Designing a minibinder against a bacterial response regulator receiver domain-containing protein

Target sequence: MPEDAVAQARFHILLVEDNKADVFLMREALEAAGVDANLHVMSDGEKAVTFIDEADEDGATLRPCLVLLDLNLPKKPGIEVLRHLRRSRNCANSLVLVVSSSDSERDRMETASMGANGYFRKPSGYEAYIKIGEVVKGLLLGLSSAPPVTGTERE

Starting binder: QDEFEEDLEKIEKIRKMLREKASPEIRKKVFEKLRSEKGEEAFDKVLSGPSIEEVEKAFEEVIEEAENQ

A model of the two together, with the target as the first chain:
Amino acid sequence: MPEDAVAQARFHILLVEDNKADVFLMREALEAAGVDANLHVMSDGEKAVTFIDEADEDGATLRPCLVLLDLNLPKKPGIEVLRHLRRSRNCANSLVLVVSSSDSERDRMETASMGANGYFRKPSGYEAYIKIGEVVKGLLLGLSSAPPVTGTERE
Amino acid sequence: QDEFEEDLEKIEKIRKMLREKASPEIRKKVFEKLRSEKGEEAFDKVLSGPSIEEVEKAFEEVIEEAENQ
């Protein structure tokens, strides 16, 4: 599949999150895992949709390979951001990790049915929260993977 | 909005300070404090500082408290 031919390029991650402490923790988690990416933070769902639309414009050079998406956002719910992303011309195949304070089975199933690649419940403890960095790293490595020669798959 | 963007910049300065001044164990204690009710309130007060310099100065106290626990 030729879309992975340049998977080794710089990563752009869109973080859609309105809580400043969670932004702080996410940046720390990504650093702890050694994820070296440009992190774009949008504080509400309308700003996230605008970011996605700008990535669809002619001459755009920025496209998020991964979206870290809180479902509970001001202005536009996270589920609507996901729907918009999947309709995008250039971003429809972006990876999505849902990052939510709830562990609702309905939310997990609904987001999975819309193509979310993972679901991470926001934990209260540091060590559990930092594990999101390894989840992100695993998703990003999947983008750069050739067909596995050892039989391992990660998403 | 402008306040959120200003707070993102303050957050990056605080993160840099943490890397330069705190051991990994102290960084963990700071994160755990930030998840507590009192710690979230203290973090909001730190971010409300009128300048990056004042925010950094206030956060140094957070680091010192974590070192003394």
């Amino acid at each position: 599949m030729p879309e992975d031919a340049v998977a080794q390029a710089r990563f752009h991650i869109l973080l859609v999150e309105d809580n400043k402490a969670d932004v702080f923790l996410m940046r720390e988690a990504l650093e702890a895992a050694g994820v070296d990416a440009n992190l774009h933070v949008m504080s509400d769902g309308e700003k996230a949709v605008t970011f996605i639309d700008e990535a669809d414009e002619d001459g755009a050079t920025l496209r998020p390979c991964l979206v870290l998406l809180d479902l509970n956002l001001p202005k536009k719910p996270g589920i609507e951001v996901l729907r918009h992303l999947r309709r995008s011309r250039n971003c429809a195949n972006s990876l999505v990790l849902v990052v939510s304070s709830s562990d609702s089975e309905r939310d997990r199933m609904e987001t999975a049915s819309m193509g979310a690649n993972g679901y991470f419940r926001k934990p209260s403890g540091y060590e559990a929260y930092i594990k999101i960095g390894e989840v992100v790293k695993g998703l990003l490595l999947g983008l750069s993977s050739a067909p596995p020669v050892t039989g391992t798959e990660r998403e | 909005q402008d306040e959120f963007e200003e707070d993102l910049e303050k957050i990056e300065k605080i993160r840099k300070m943490l890397r330069e001044k705190a051991s990994p164990e102290i960084r963990k204690k700071v994160f755990e404090k930030l998840r507590s009710e009192k710690g979230e309130e203290a973090f909001d007060k730190v971010l409300s500082g009128p300048s990056i310099e004042e925010v950094e100065k206030a956060f140094e106290e957070v680091i010192e408290e974590a070192e003394n626990q």

Every structure and binding outcome here comes from computation, not from measurement.

1. What happens if the starting binder, our first working design, swaps Phe4 to Gln and Glu32 to Tyr? Phe4 rests on target Lys20, Val41 and Ser43, and Glu32 on target Tyr126. Predicted affinity decreases, so the swaps are dropped. Gln4 hydrogen-bonds to Val41 and Ser43, but Tyr32 leaves Tyr126; lost packing at either site may outweigh the new bonds.

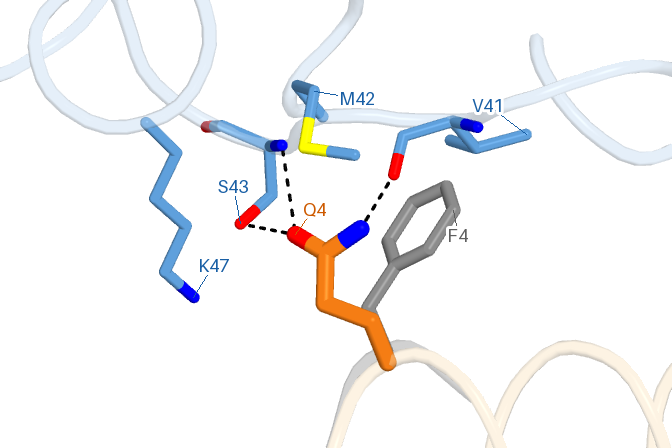
Phe4 to Gln overlaid near target Val41 and Ser43, with the old side chain gray, the new orange and the target blue. The close-ups each come from a single predicted structure, whose polar contacts are dashed; the text goes by what most predictions agree on, which may be fewer bonds.

2. Can the binder take Arg15 to Ala and Arg19 to Lys? Arg15 contacts target Phe24 and Arg27 and salt-bridges to target Glu28 and Glu31; Arg19 also pairs with Glu31. The change is predicted to be neutral and is not kept. Ala15 touches only Phe24, while Lys19 preserves its bridge, suggesting that Arg15's bridges are dispensable here.

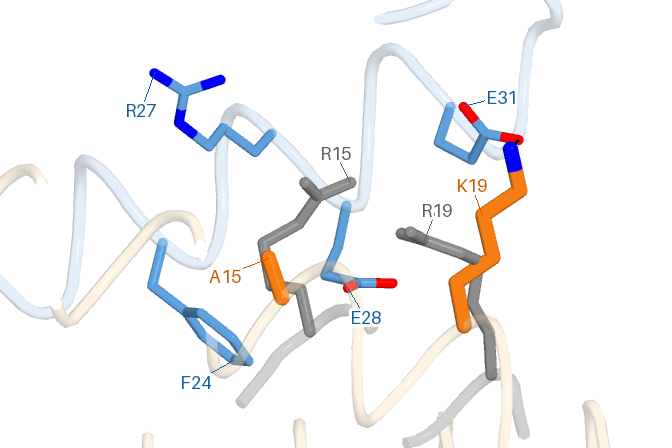
Arg15 to Ala and Arg19 to Lys beside target Phe24, Arg27, Glu28 and Glu31.

3. How do Phe4 to Val and Lys28 to Arg fare? Phe4 spans target Lys20, Val41 and Ser43, while Lys28 meets target Tyr126 and Glu127. Predicted binding is weaker. Arg28 retains both partners, but Val4 reaches only Val41, making the smaller side chain the likelier cause.

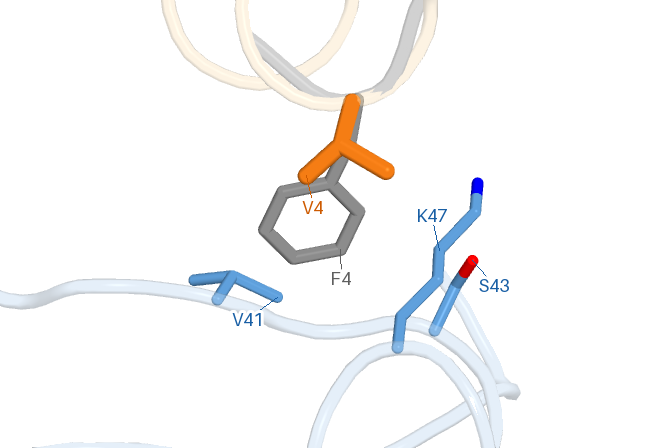
Phe4 to Val overlaid near target Val41, Ser43 and Lys47.

4. What about Lys28 to Val with Phe43 to Val? Lys28 salt-bridges to target Glu127, and Phe43 covers target Lys20, Ala21 and Phe24. This variant ranks worse. The bridge disappears and Val43 touches only Ala21; either loss could matter.

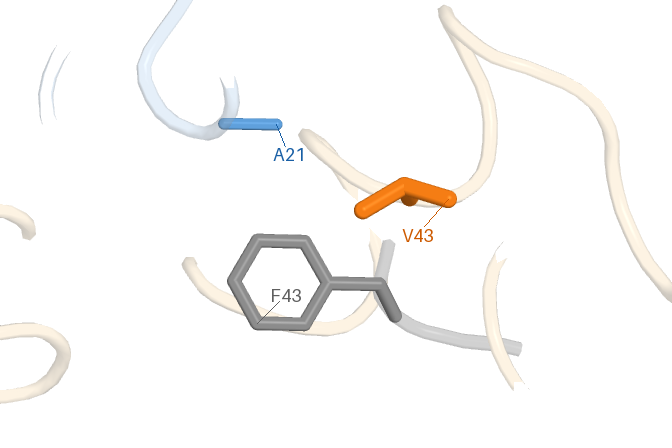
Phe43 to Val overlaid near target Ala21.

5. Both Ile11 and Arg15 lean on target Phe24, so what follows from Ile11 to Leu and Arg15 to Ala? Predicted affinity decreases. Both still touch Phe24, though Arg15's bridges are gone. Since round 2 tolerates Ala15, leucine's different shape is a suspect, but it is never tested alone.

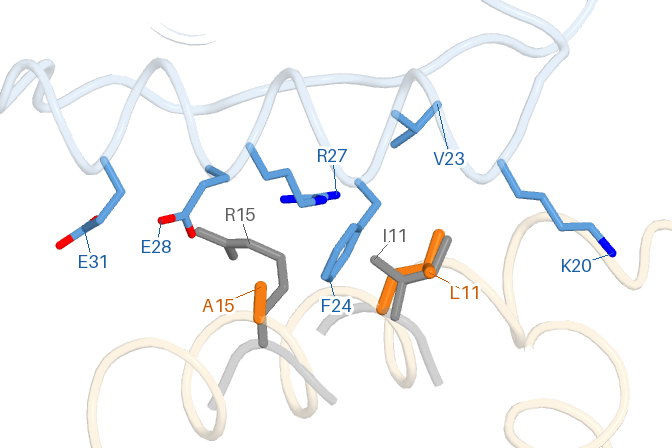
Ile11 to Leu and Arg15 to Ala beside target Val23, Phe24 and Glu28.

6. What if four residues contacting target Phe24 change together: Ile11 to Val, Arg15 to Leu, Phe31 to Arg and Phe43 to Asp? Predicted binding is far weaker, and no reliable bound arrangement emerges. Replacing two rings with charges plausibly disrupts the hydrophobic cluster, although no single swap can be blamed.

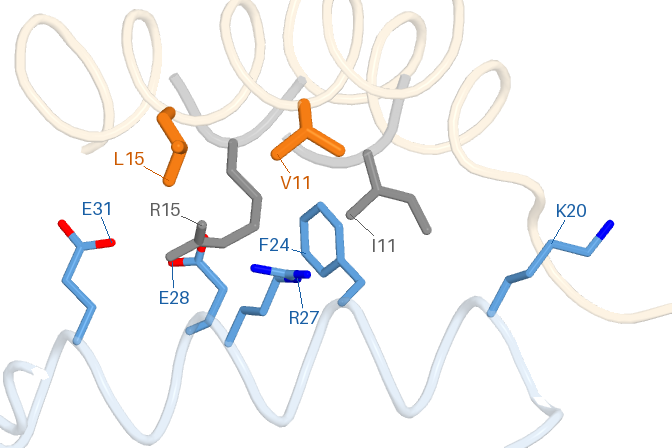
Arg15 to Leu and Ile11 to Val, laid onto the earlier pose near target Phe24 and Arg27.

7. How does the binder respond to Glu6 to Lys and Phe31 to Met? Glu6 has no lasting target contact; Phe31 sits among target Phe24, Leu25, Glu28 and Tyr126. Predicted affinity increases greatly, and this becomes the working design. Met31 keeps the same neighbours, while binder Leu34 gains target Leu25 and binder Arg35 gains target Gly125 and Tyr126. Flexible methionine may let the second helix settle closer, though Lys6 could also contribute.

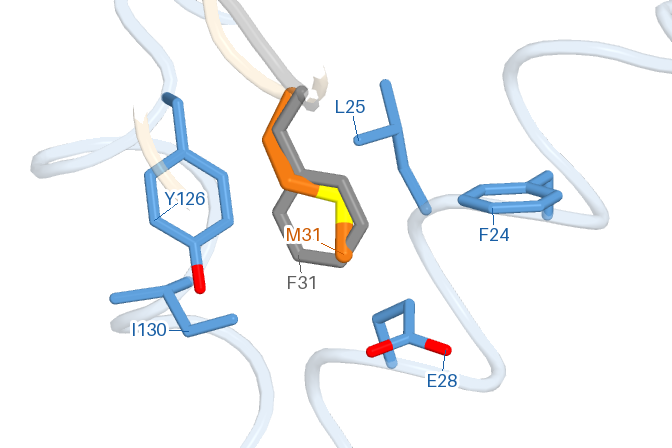
Phe31 to Met among target Phe24, Leu25, Glu28 and Tyr126.

8. What comes of Leu34 to Met and Phe43 to Glu? Leu34 lies against target Phe24 and Leu25, and Phe43 against target Lys20, Ala21 and Phe24. The pair is predicted to be strongly deleterious. The binder shifts, Met34 loses Leu25, and Glu43 finds no stable partner, probably because a carboxylate suits this nonpolar patch poorly.

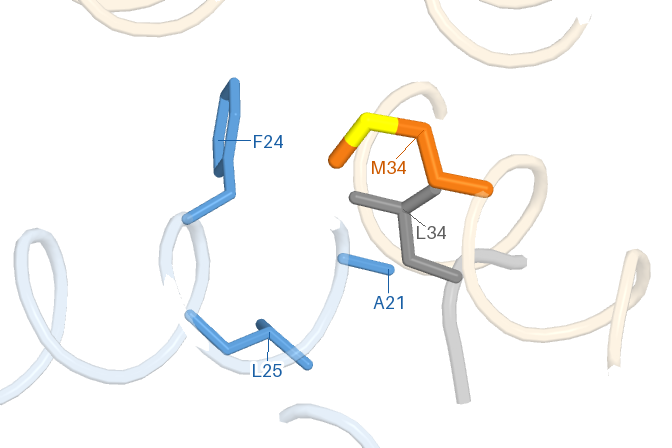
Leu34 to Met beside target Ala21, Phe24 and Leu25.

9. Where do Leu8 to Val and Glu32 to Phe lead? Leu8 touches target Val41, and Glu32 now hydrogen-bonds to the backbone of target Tyr126. The variant ranks far worse. Val8 still reaches Val41, but Phe32 only grazes Tyr126. Its ring cannot supply the hydrogen bond, which may explain part of the drop.

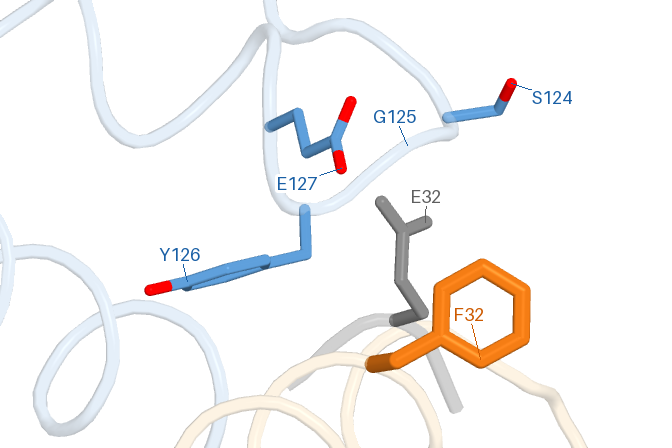
Glu32 to Phe near target Gly125, Tyr126 and Glu127.

10. Does anything change with Gln1 to Trp and Phe4 to Thr? Gln1 brushes target Ser43 and Lys47, while Phe4 contacts target Asp18, Lys20, Val41 and Ser43. Predicted binding is weaker. Trp1 makes no lasting contact and Thr4 keeps only Val41. As in round 3, the ring's packing seems to be lost without compensation.

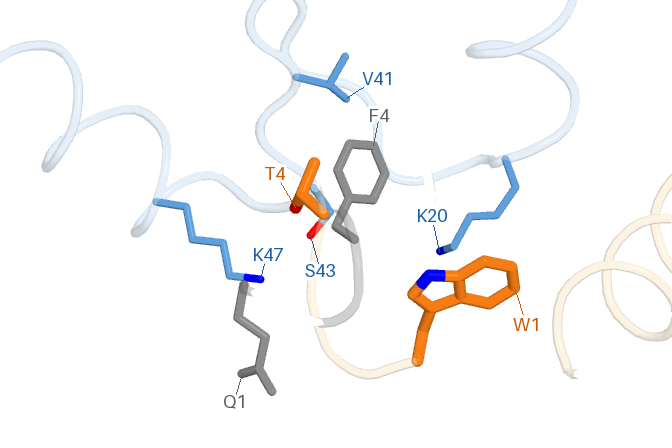
Phe4 to Thr and Gln1 to Trp overlaid near target Val41, Ser43 and Lys47.

11. What is the effect of Arg15 to Ala, Met31 to Phe, Glu32 to Lys and Pro50 to Met? Arg15 bridges to target Glu28 and Glu31, Met31 and Glu32 touch target Tyr126, and Pro50 has no steady partner. Predicted affinity decreases sharply. Ala15 loses the bridges, Phe31 keeps its position's contacts, and neither Lys32 nor Met50 engages the target. Undoing Met31 and losing Glu32's hydrogen bond may both be costly.

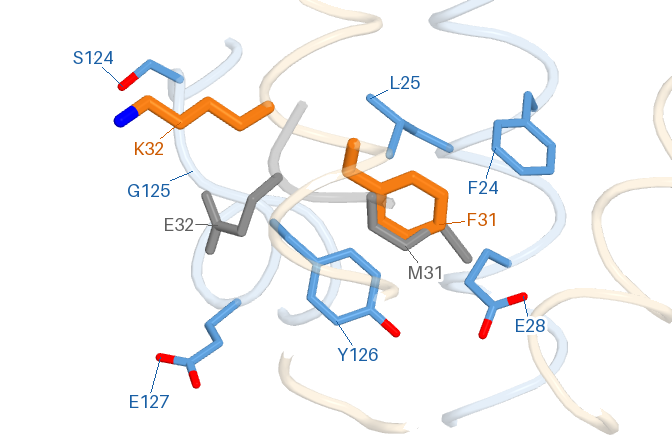
Met31 to Phe and Glu32 to Lys near target Leu25, Glu28 and Tyr126.

12. Do Asp44 to His and Phe59 to His matter, when the old residues only skim target Lys20 and Phe24, respectively? The variant ranks far worse. His44 lightly touches target Asn19, Lys20 and Ala21, and His59 has no steady target contact. These small changes do not explain so large a drop.

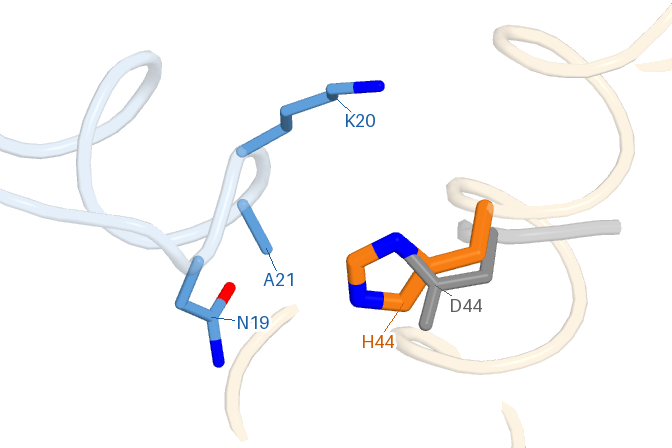
Asp44 to His beside target Asn19, Lys20 and Ala21.

13. What about Phe4 to Asp with Glu32 to Asp? Phe4 covers the patch around target Val41 and Ser43, and Glu32 bonds to target Tyr126. The pair is predicted to be beneficial and joins the working design. Asp4 hydrogen-bonds to Ser43 and salt-bridges to target Lys47, while Asp32 rests against Tyr126. Gln, Val and Thr at position 4 all lack that bridge, so charge pairing may be what replaces the ring, though Asp32 could share the credit.

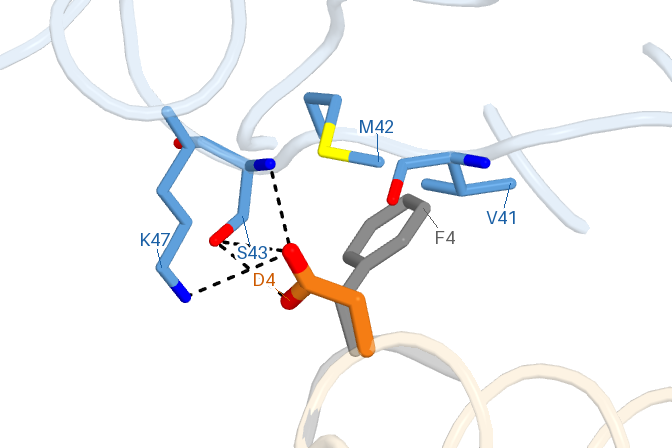
Phe4 to Asp overlaid near target Val41, Ser43 and Lys47.

14. How do Asp7 to Glu, Glu12 to Phe, Lys28 to Glu and Arg35 to Tyr fare together? Asp7, Glu12 and Arg35 pair with target Lys20, Arg27 and Asp22, respectively, and Lys28 touches target Tyr126. Predicted binding is much weaker, and the binder cannot be placed with confidence. Aromatic rings at 12 and 35 cannot keep the salt bridges, a plausible but unseparated cause.

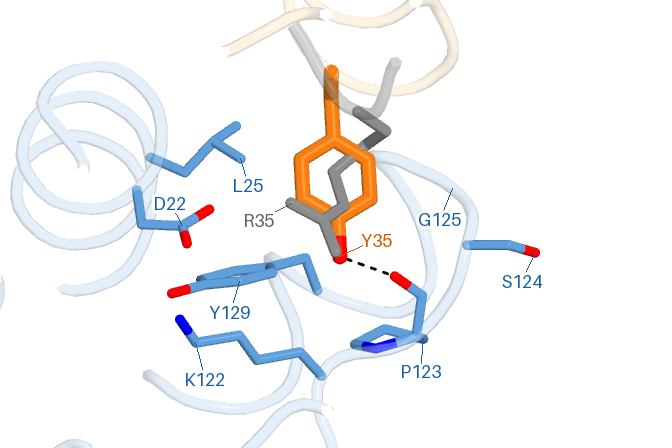
Arg35 to Tyr near target Asp22, Leu25, Pro123 and Tyr129.

15. What follows from Asp4 to Phe, Asp7 to Trp, Leu8 to Gln and Arg19 to His? The aspartates pair with target Lys47 and Lys20, Leu8 touches target Arg27 and Val41, and Arg19 pairs with target Glu28 and Glu31. Predicted affinity decreases. Both new rings at 4 and 7 find packing, and Gln8 and His19 hydrogen-bond to target Arg27 and Glu28, but this apparently fails to repay the lost salt bridges.

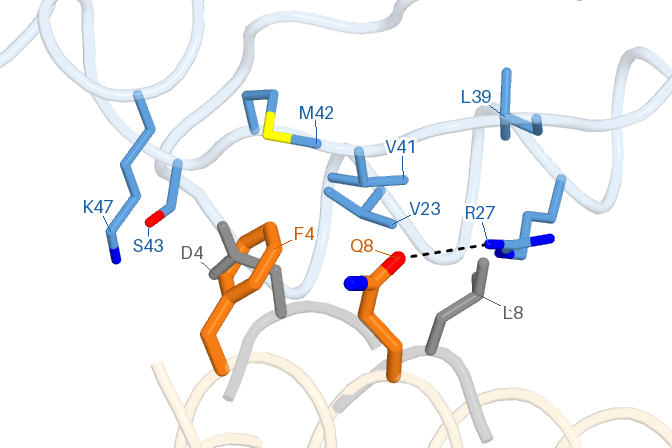
Asp4 to Phe and Leu8 to Gln near target Arg27, Val41 and Ser43.

16. Can the binder take Glu12 to Asp, Arg27 to Asn, Met31 to Tyr and Phe43 to Val? Glu12 pairs with target Arg27, the binder's own Arg27 pairs with target Glu28, and Met31 and Phe43 touch target Phe24. The set is predicted to be strongly deleterious, leaving no trustworthy pose. A ring at 31 and valine at 43 echo rounds 11 and 4, so disturbed packing is one possible cause.

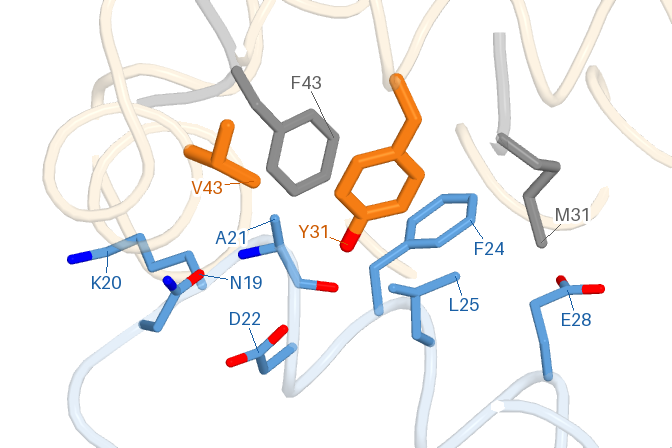
Met31 to Tyr and Phe43 to Val, laid onto the earlier pose near target Ala21, Phe24 and Leu25.

17. What happens with Arg19 to Lys, Glu20 to Arg, Met31 to Lys and Glu40 to Gln? Arg19 bridges to target Glu28 and Glu31, Glu20 has no steady partner, Met31 contacts target Phe24, Leu25, Glu28 and Tyr126, and Glu40 bonds to target Asn19 near the like-charged Asp22. Predicted binding is stronger, and all four swaps are kept. Lys31 lies along Leu25, salt-bridges to Glu28 and hydrogen-bonds to Tyr126. Gln40 holds Asn19 without the charge clash, Lys19 retains Glu31, and Arg20 stays unengaged. Lys31 and Gln40 are the likeliest contributors, though neither is isolated.

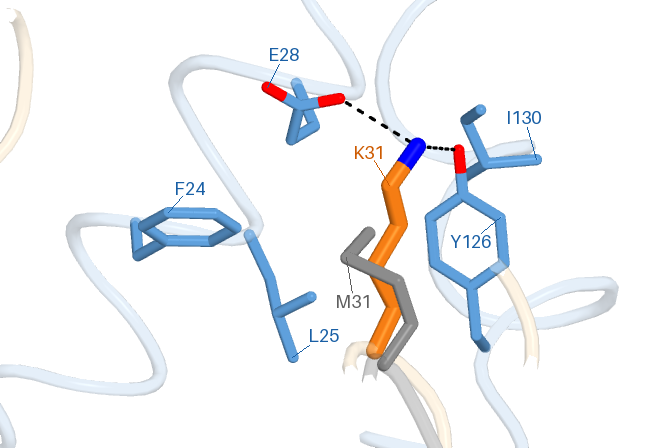
Met31 to Lys among target Phe24, Leu25, Glu28 and Tyr126.

The best design combines rounds 7, 13 and 17, ranks far better than the start, and has a confidently predicted interface.

Final binder: QDEDEKDLEKIEKIRKMLKRKASPEIRKKVKDKLRSEKGQEAFDKVLSGPSIEEVEKAFEEVIEEAENQ

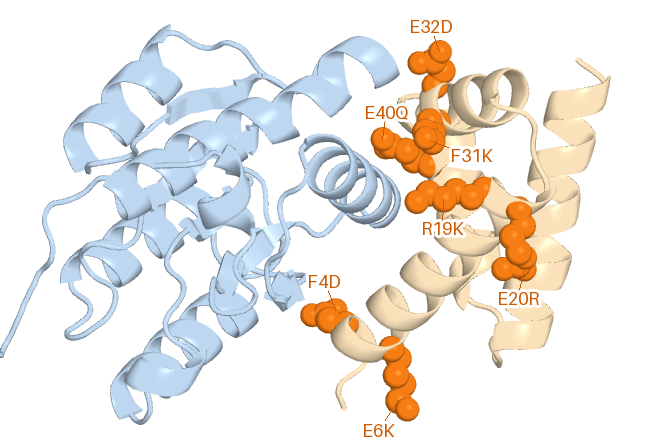
The final complex, with the target pale blue, the binder pale orange and side chains that differ from the start as orange spheres.

Against this target, the predictions favor a hydrophobic centre, with binder Ile11, Ile14, Leu34 and Phe43 gathered around target Phe24, and binder Leu8 on target Val41. Around it they favor complementary charges: binder Asp4, Asp7 and Glu12 face target Lys47, Lys20 and Arg27, while binder Lys19, Lys31 and Arg35 face target Glu31, Glu28 and Asp22. Binder Arg15 adds salt bridges but appears less essential.

The better-ranked binders carry a long, flexible side chain at 31, an acidic one at 32 beside target Tyr126, and possibly benefit from a neutral amide at 40. Because swaps always come in groups, these preferences are inferences. The predictions argue against shrinking or charging binder Phe43, placing rings at 31 or 32, using a small uncharged residue at 4, and trading the surrounding salt bridges for bulk.